Target, a putative oxidoreductase (possibly a single domain of it): MKTSQNTVLITGGSAGIGFEIAKQLSAKNNHVIIIGRNQDRLDKAAAQLQNVTAIKADISNAEDVEALTAKVKKDFPQLNVVINNAGAASINDLLTTPNVFENAQTEMFTNYISVIRLNEKLLPVLQQQSEAAIVNVSSIVAFLPGKQTATYSATKAALHSYTISLRAALEDTKIKVFELMPPLVDTEFSAEIGGHNGIPASQVADEFVAGFETDNFEIRVGGTEPFYRLFLSNPDEALKALHQR

Starting nanobody: QVQLQESGGGLVQAGGSLRLSCAASERTSNLPLMGWFRQGPGKEREFAAAISWDGRATYYADSVKGRFTISRDNDKNTVYLQMNSLKPDDTAVYYCAARAVVIPGSYDEEEDYKYWGQGTQVTVSS

Predicted structure:
Amino acid sequence: MKTSQNTVLITGGSAGIGFEIAKQLSAKNNHVIIIGRNQDRLDKAAAQLQNVTAIKADISNAEDVEALTAKVKKDFPQLNVVINNAGAASINDLLTTPNVFENAQTEMFTNYISVIRLNEKLLPVLQQQSEAAIVNVSSIVAFLPGKQTATYSATKAALHSYTISLRAALEDTKIKVFELMPPLVDTEFSAEIGGHNGIPASQVADEFVAGFETDNFEIRVGGTEPFYRLFLSNPDEALKALHQR
Amino acid sequence: QVQLQESGGGLVQAGGSLRLSCAASERTSNLPLMGWFRQGPGKEREFAAAISWDGRATYYADSVKGRFTISRDNDKNTVYLQMNSLKPDDTAVYYCAARAVVIPGSYDEEEDYKYWGQGTQVTVSS
């Protein structure tokens, strides 16, 4: 996929992985639309970048998605790349944590259901472009789930399965479907759940852009790649190794 | 439901210190983010500080940075706010708050905090 002269929409683009991707793509002569729930954070993020438009929207809110997609169709009819990066996570000890059900509903709706809705609304715009891409940000936990992130891990497995089906469904179109699969990443998002020991979000963005340029449709960042290879050969050993770290 | 109870508020002279405590009815290790909001007389409630479940990430409003320190003791299910170099403008009701779901870029969004204490009054006299 070309890495310049795109119009790119990034959900969760004001912080973490989404911001670092926005930073690199805006520096490569792209117009980047960052989506987030907080106007002040969007303004601070946009102030650090060139060629950026910030739009406040909650992708889990149906009215916000209607307004967002109407604005995109009107003001950005050349939109050709959608990066589904917004997410939610919870820490659950399945034996003792109260409200696991409610946490799971929030995570599944944000990380999986909302992605389907946004892609469905934007697909007509992407189909009009000479080159287009959908990027879904999943995780190593899509195939090696975490003990304390069981409900979050389940959402990433759902997104992974959907991404495989979406890629197959769109294979005869000009729309390329990428999956970005980070390991633990050190961001404000992950810091609340123990991500301080993760890789930098800038490394995720670097590997994304490299894989995007070379049409690597499953971009397994850093440690995700060797764990994936171990998972293919011995999934029980891979799971044990991940849980022992 | 998680119940939060603040303590440690009171009257203090400008330049003085107070330590607020927030006791949770449940394991604080299951709460990815806990924090403090405050509401001064005639003002809207505003973010003051927050701390991650393992204590390694801390966040502060610009107005309190360098003067306030948030800390956490999960063995006691308690979060602390050490307030130093207090000013009359720090006079407020201080609310403990917590959330169970992490959403990127939202540590200071009060609508993302599900659980709230009843508040403790801090008054800083000149």
């Amino acid at each position: 996929m070309k890495t310049s002269q795109n119009t790119v929409l990034i959900t969760g683009g004001s912080a973490g992985i989404g911001f670092e991707i926005a930073k690199q793509l805006s520096a490569k002569n792209n117009h980047v639309i960052i989506i987030g729930r907080n106007q002040d954070r969007l303004d601070k993020a946009a102030a650090q970048l060139q060629n950026v438009t910030a739009i406040k929207a909650d992708i889990s809110n149906a009215e916000d998605v209607e307004a967002l997609t109407a604005k995109v169709k009107k003001d950005f009819p050349q939109l050709n790349v959608v990066i589904n990066n917004a997410g939610a996570a919870s820490i659950n000890d399945l034996l003792t944590t109260p409200n696991v059900f409610e946490n799971a509903q929030t995570e599944m709706f944000t990380n999986y259901i909302s992605v389907i809705r946004l892609n469905e609304k934007l697909l007509p715009v992407l189909q009009q472009q000479s080159e287009a891409a959908i990027v879904n940000v999943s995780s190593i936990v899509a195939f090696l789930p975490g003990k304390q992130t069981a409900t979050y891990s389940a959402t990433k497995a759902a997104l992974h399965s959907y991404t495989i089906s979406l890629r197959a469904a769109l294979e005869d179109t000009k729309i390329k479907v990428f999956e970005l699969m980070p390991p633990l990443v050190d961001t404000e998002f992950s810091a609340e759940i123990g991500g301080h020991n993760g890789i930098p979000a800038s490394q995720v963005a670097d590997e994304f852009v490299a894989g995007f340029e070379t049409d690597n449709f499953e971009i397994r960042v850093g440690g995700t790649e060797p764990f994936y290879r171990l998972f293919l050969s011995n999934p029980d050993e891979a799971l044990k190794a991940l849980h022992q770290r | 439901q998680v119940q939060l109870q603040e303590s440690g508020g009171g009257l203090v002279q400008a330049g003085g210190s107070l330590r607020l405590s927030c006791a949770a009815s449940e394991r604080t290790s299951n709460l990815p983010l806990m924090g403090w909001f405050r509401q001064g007389p005639g003002k809207e409630r505003e973010f003051a500080a927050a701390i991650s479940w393992d204590g390694r990430a801390t966040y502060y409003a610009d107005s309190v940075k360098g003067r306030f320190t948030i800390s956490r003791d999960n063995d006691k299910n308690t979060v602390y706010l050490q307030m130093n170099s207090l000013k009359p403008d720090d006079t407020a009701v201080y609310y403990c708050a917590a959330r169970a779901v992490v959403i990127p870029g939202s540590y200071d969004e009060e609508e993302d905090y599900k659980y709230w204490g009843q508040g403790t009054q801090v008054t800083v006299s000149s």

The site combined helical target residues, including Arg41, Asn103 and the stretch around Glu192, with loops carrying Arg37, Asn38 and Gly87 to Ile91. Both chains are numbered sequentially, without an antibody numbering scheme. All structures and outcomes came from computational prediction, and binding was never measured. Each mutant was compared with the baseline, the best design up to that point.

## Asn30 to Asp, Asp112 to Glu

The first mutant combined Asn30 to Asp in CDR1 with Asp112 to Glu in CDR3. Neither original residue had assignable contacts, because the starting nanobody could not be placed reliably. Predicted binding was essentially unchanged. The placement stayed uncertain, and neither substitution was kept.

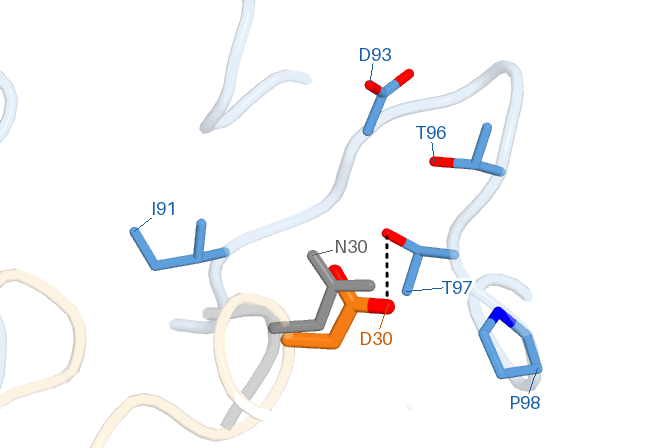
Asn30 to Asp near target Ile91 and Thr97, with the old side chain gray, the new one orange and target residues blue. Dashes in these pictures mark polar contacts in a single prediction; the description keeps to bonds found in a majority of the models.

## Ala100 to Ser

CDR3's Ala100, also without known contacts, became Ser. This mutant was predicted to bind more tightly and became the baseline. The nanobody now had a defined position, with Ser100 hydrogen bonding to target Asn103. The added hydroxyl probably helped anchor the loop while taking little room.

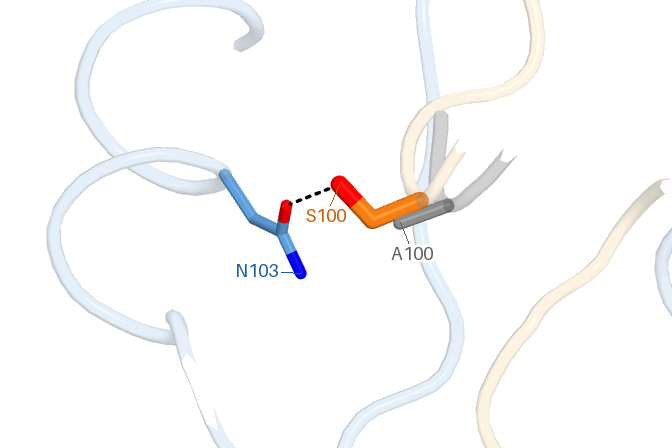
Ala100 to Ser beside target Asn103.

## Ser100 to Asp

Ser100, the partner of target Asn103, was changed to Asp. Weaker binding was predicted, so Ser stayed. The model no longer settled on an arrangement, perhaps because a larger, charged group was costly to bury here.

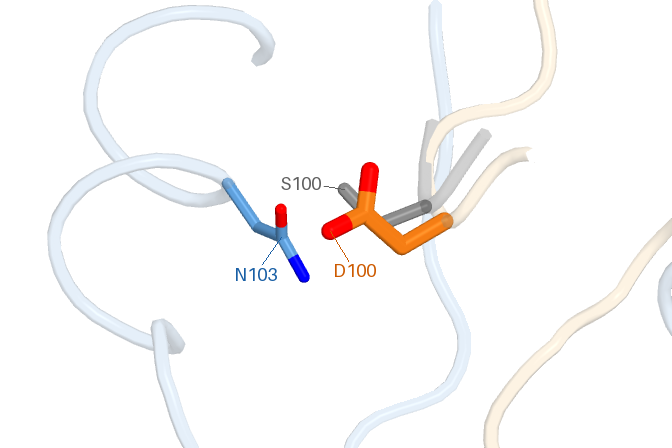
Ser100 to Asp beside target Asn103.

## Val101 to Met

Val101 in CDR3 lay against target Ala88, Asn103 and Thr106 before its substitution with Met. The mutant was predicted to bind about as well and was not kept. Met also reached target Ala89, Ser90 and Glu107, but binder Ile103 left target Arg37, possibly offsetting the gain.

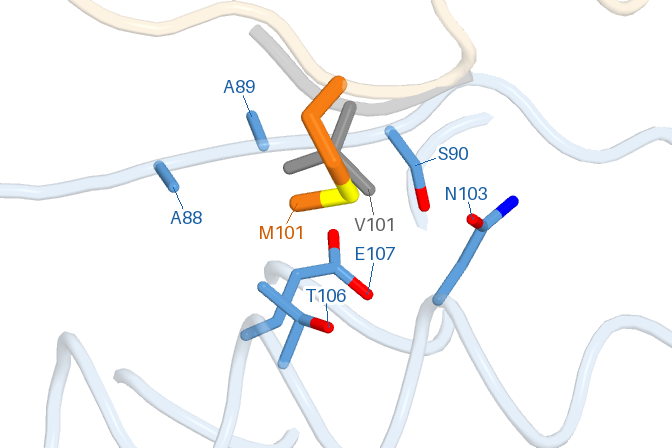
Val101 to Met among target Ala88, Ser90, Asn103 and Thr106.

## Pro32 to Leu

Leu replaced CDR1's Pro32, which only grazed target Ile91, Glu192 and Ile193. Predicted binding hardly moved, and Pro remained. Leu packed against target Ser90, Ile91 and Ile193, while binder Trp53 lost target Ile193 and Gly194. One hydrophobic contact seemed to have been traded for another.

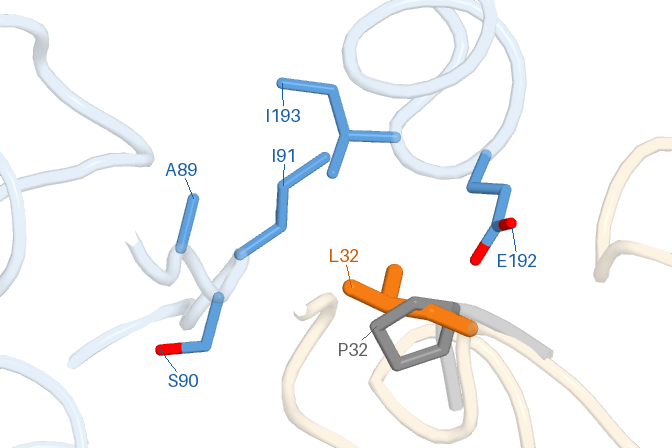
Pro32 to Leu near target Ser90, Ile91 and Ile193.

## Asn30 to Ser

Asn30, which hydrogen bonded to target Thr97, was shortened to Ser. This made no appreciable difference to predicted binding, and the baseline stood. Ser merely brushed target Ile91 and Thr97, suggesting that the lost bond had contributed little.

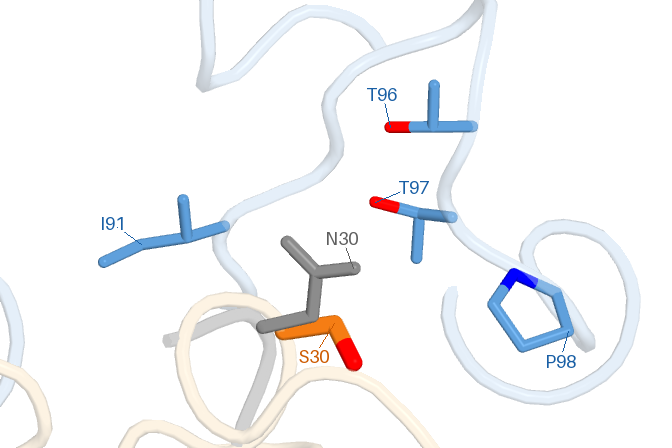
Asn30 to Ser near target Ile91 and Thr97.

## Tyr107 to Trp

In CDR3, Tyr107 rested on target Glu188 and was enlarged to Trp. Binding was expected to be similar, so Tyr was retained. The larger ring lay against target Arg41 instead, apparently an even exchange of partners.

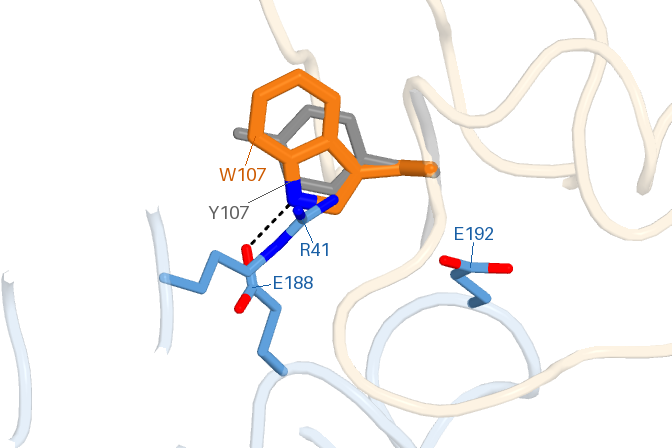
Tyr107 to Trp near target Arg41 and Glu188.

## Trp53 to Asn

CDR2's Trp53 covered target Ile91, Ile193 and Gly194 and hydrogen bonded to the target's Glu192 backbone. With Asn in its place, the nanobody was predicted to bind much as before, and Trp stayed. Asn made only glancing contacts, so the interface did not explain why losing the ring cost so little.

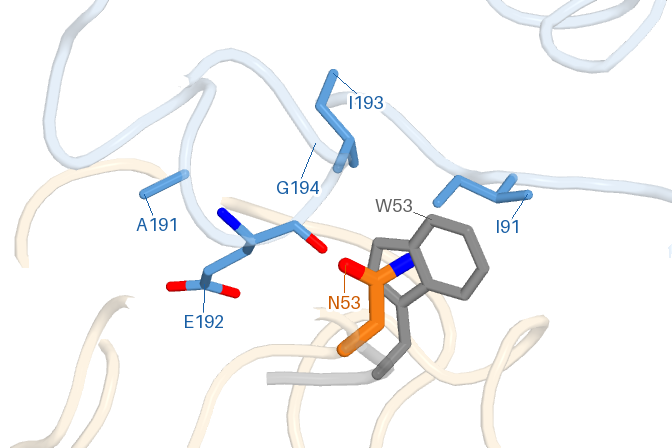
Trp53 to Asn near target Ile91, Glu192, Ile193 and Gly194.

## Pro104 to Gln

Pro104 in CDR3, which leaned on target Phe189, became Gln. The model predicted tighter binding, and this mutant became the baseline. Gln kept that contact and hydrogen bonded to the backbone of target Gly12 and Ala15, while its own backbone paired with target Gly87. Proline has neither a polar side chain nor a backbone NH, so gaining these probably helped.

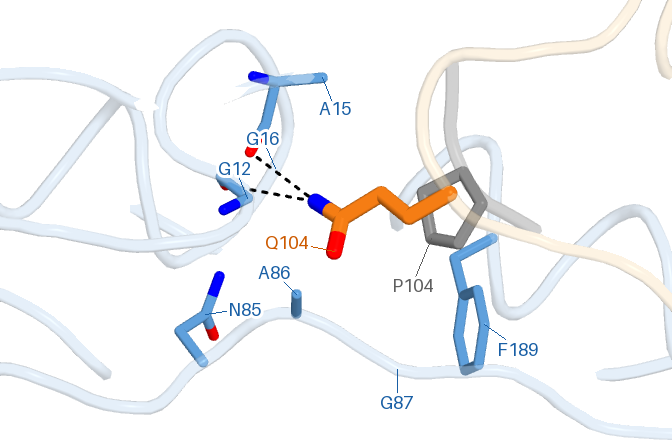
Pro104 to Gln among target Gly12, Ala15, Gly87 and Phe189.

## Glu109 to Asp

Glu109, a CDR3 residue in faint contact with target Arg37 and Asn38, was shortened to Asp. Predicted binding stayed level, and the substitution was dropped. Asp only skimmed target Arg37, and neither acid appeared to gain much from that nearby positive charge.

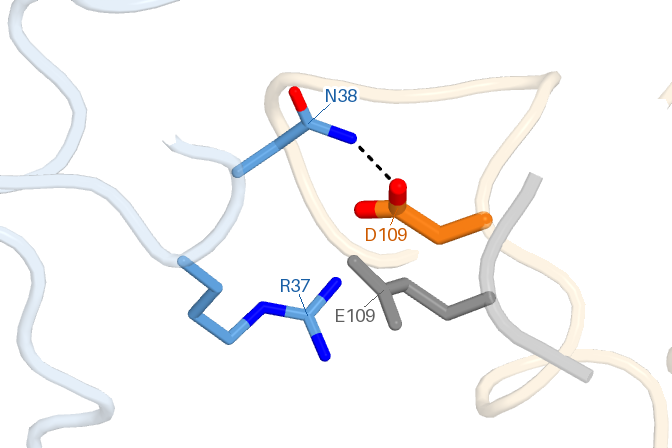
Glu109 to Asp near target Arg37 and Asn38.

## Pro32 to Tyr, Val101 to Ser

This mutant paired Pro32 to Tyr with Val101 to Ser. In the baseline, Pro32 contacted target Glu192, and Val101 sat against target Asn103 and Thr106. The pair was predicted to bind far more weakly and was discarded. No reliable placement remained. Crowding by Tyr or lost hydrophobic packing at 101 could have been responsible, but neither substitution was tested alone.

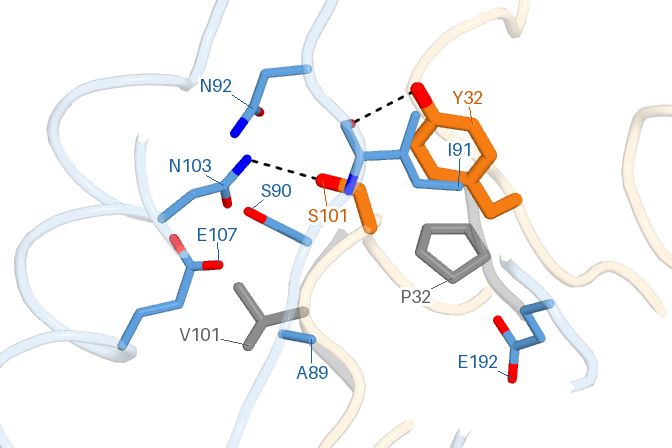
Pro32 to Tyr and Val101 to Ser near target Ile91, Asn103 and Glu192.

## Ser100 to Arg

Ser100, still bonded to target Asn103, was replaced with Arg. The mutant was predicted to bind more weakly, leaving the baseline in place. Arg touched that asparagine without a hydrogen bond, and binder Tyr115 lost its bond to target Asn99. Taken with Ala and Asp, this suggested that the position needed a small, neutral hydrogen bonding group.

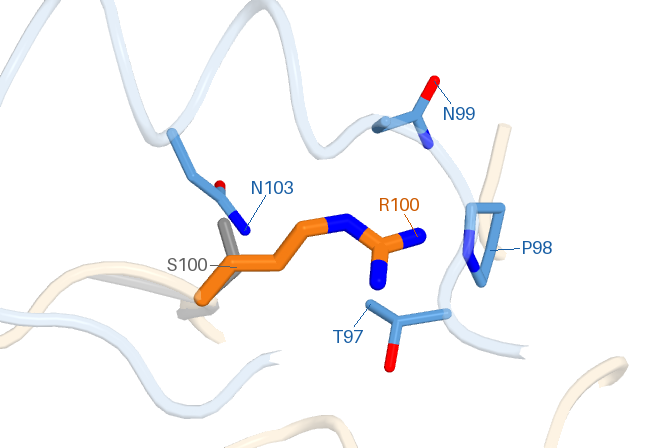
Ser100 to Arg near target Asn99 and Asn103.

## Gly105 to Ala

Gly105 in CDR3 lightly touched target Asn38 and Arg41 and was changed to Ala. Predicted binding weakened, so Gly was kept. Ala met target Glu188 and Phe189, while binder Gln104 lost both its packing on Phe189 and its bond to target Gly12. The added methyl probably displaced its neighbour.

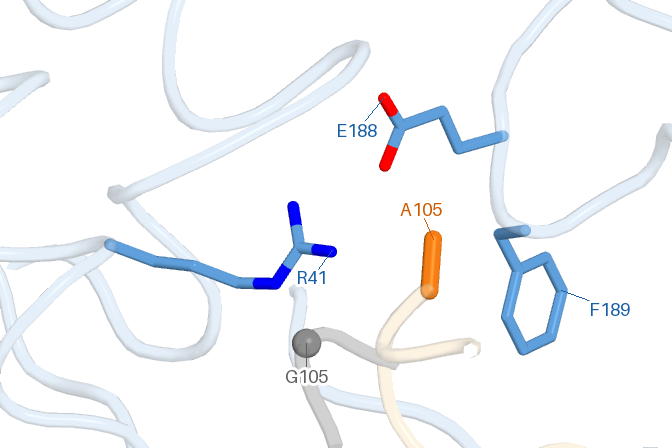
Gly105 to Ala near target Arg41, Glu188 and Phe189.

## Lys114 to Glu

Lys114, on the fringe of target Asn99 and Glu102, became Glu. The charge reversal in CDR3 left predicted binding about the same and was not adopted. Glu just reached target Asn103, so the position was probably too peripheral for charge to matter.

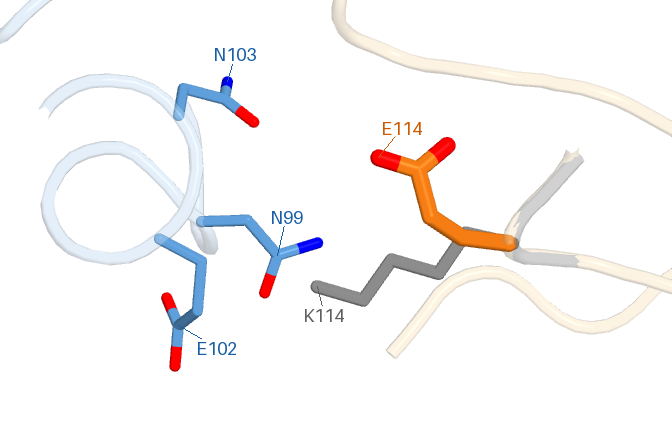
Lys114 to Glu near target Asn99, Glu102 and Asn103.

## Ile103 to Gln, Glu109 to Leu

Two CDR3 substitutions came together, Ile103 to Gln and Glu109 to Leu. Ile had packed against target Arg37, while Glu had only grazed target Arg37 and Asn38. Much tighter binding was predicted, making this the new baseline.

Binder Gln103 hydrogen bonded to target Arg37 and packed against it and Ala88, while Leu109 lay against target Arg37 and Asn38. Binder Gly105 gained a backbone bond to target Asn38, and Gln104 exchanged its bonds to target Gly12 and Gly87 for one to the Phe189 backbone. A salt bridge from binder Arg99 to target Glu192 was lost. Arginine offers both a polar tip and a hydrocarbon stem, which may explain why an amide and a leucine suited it, though their separate contributions were unknown.

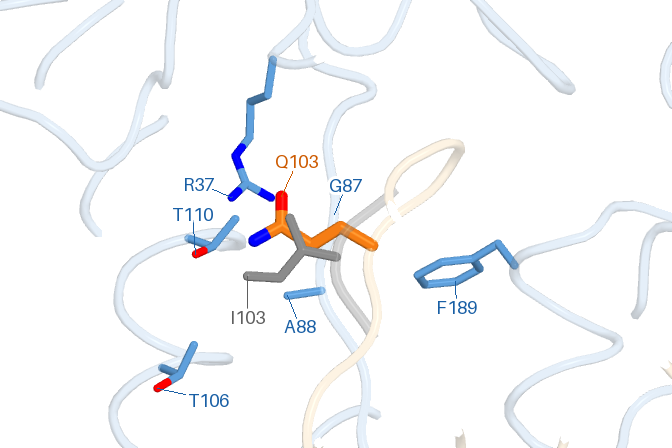
Ile103 to Gln near target Arg37 and Ala88.

## Trp53 to Ser

Trp53, still covering target Ile91, Ile193 and Gly194, was reduced to Ser. This mutant was expected to bind more weakly and was set aside. Ser bonded to the target's Glu192 backbone, but the ring's packing vanished and binder Tyr59 lost its hold on Glu192. Since Asn had been tolerated earlier, the cost may have depended on the replacement or on the newer baseline.

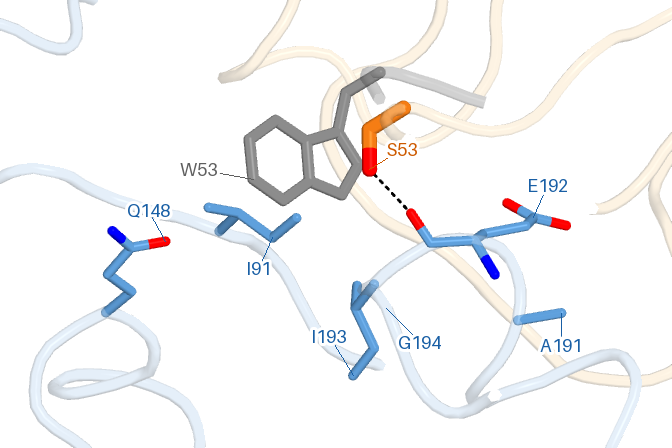
Trp53 to Ser near target Ile91, Glu192, Ile193 and Gly194.

## The resulting design

The best design carried Ala100 to Ser, Ile103 to Gln, Pro104 to Gln and Glu109 to Leu. It was predicted to bind far more tightly than the starting nanobody, with moderate confidence in the modelled interface.

Final sequence: QVQLQESGGGLVQAGGSLRLSCAASERTSNLPLMGWFRQGPGKEREFAAAISWDGRATYYADSVKGRFTISRDNDKNTVYLQMNSLKPDDTAVYYCAARSVVQQGSYDLEEDYKYWGQGTQVTVSS

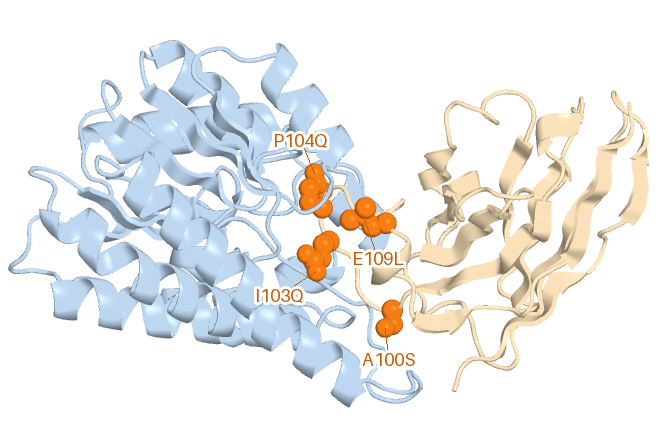
The final complex, with the target pale blue, the binder pale orange and side chains that differ from the start as orange spheres.

The predictions favored an interface carried by CDR3. They preferred a small hydroxyl at binder position 100 facing target Asn103, Gln at 104 near target Ala15 and Phe189, and Gly at 105. Target Arg37 was best served by binder Gln103 and Leu109 together, alongside a salt bridge from Asp112. Hydrophobic Val or Met suited binder position 101, and Trp53 was the safer cover for target Ile91 and Ile193.

The predictions argued against Asp or Arg at binder position 100, Ala at 105, Ser at 53, and Tyr32 combined with Ser101. Extra contact alone brought no predicted gain when neighbouring residues lost theirs.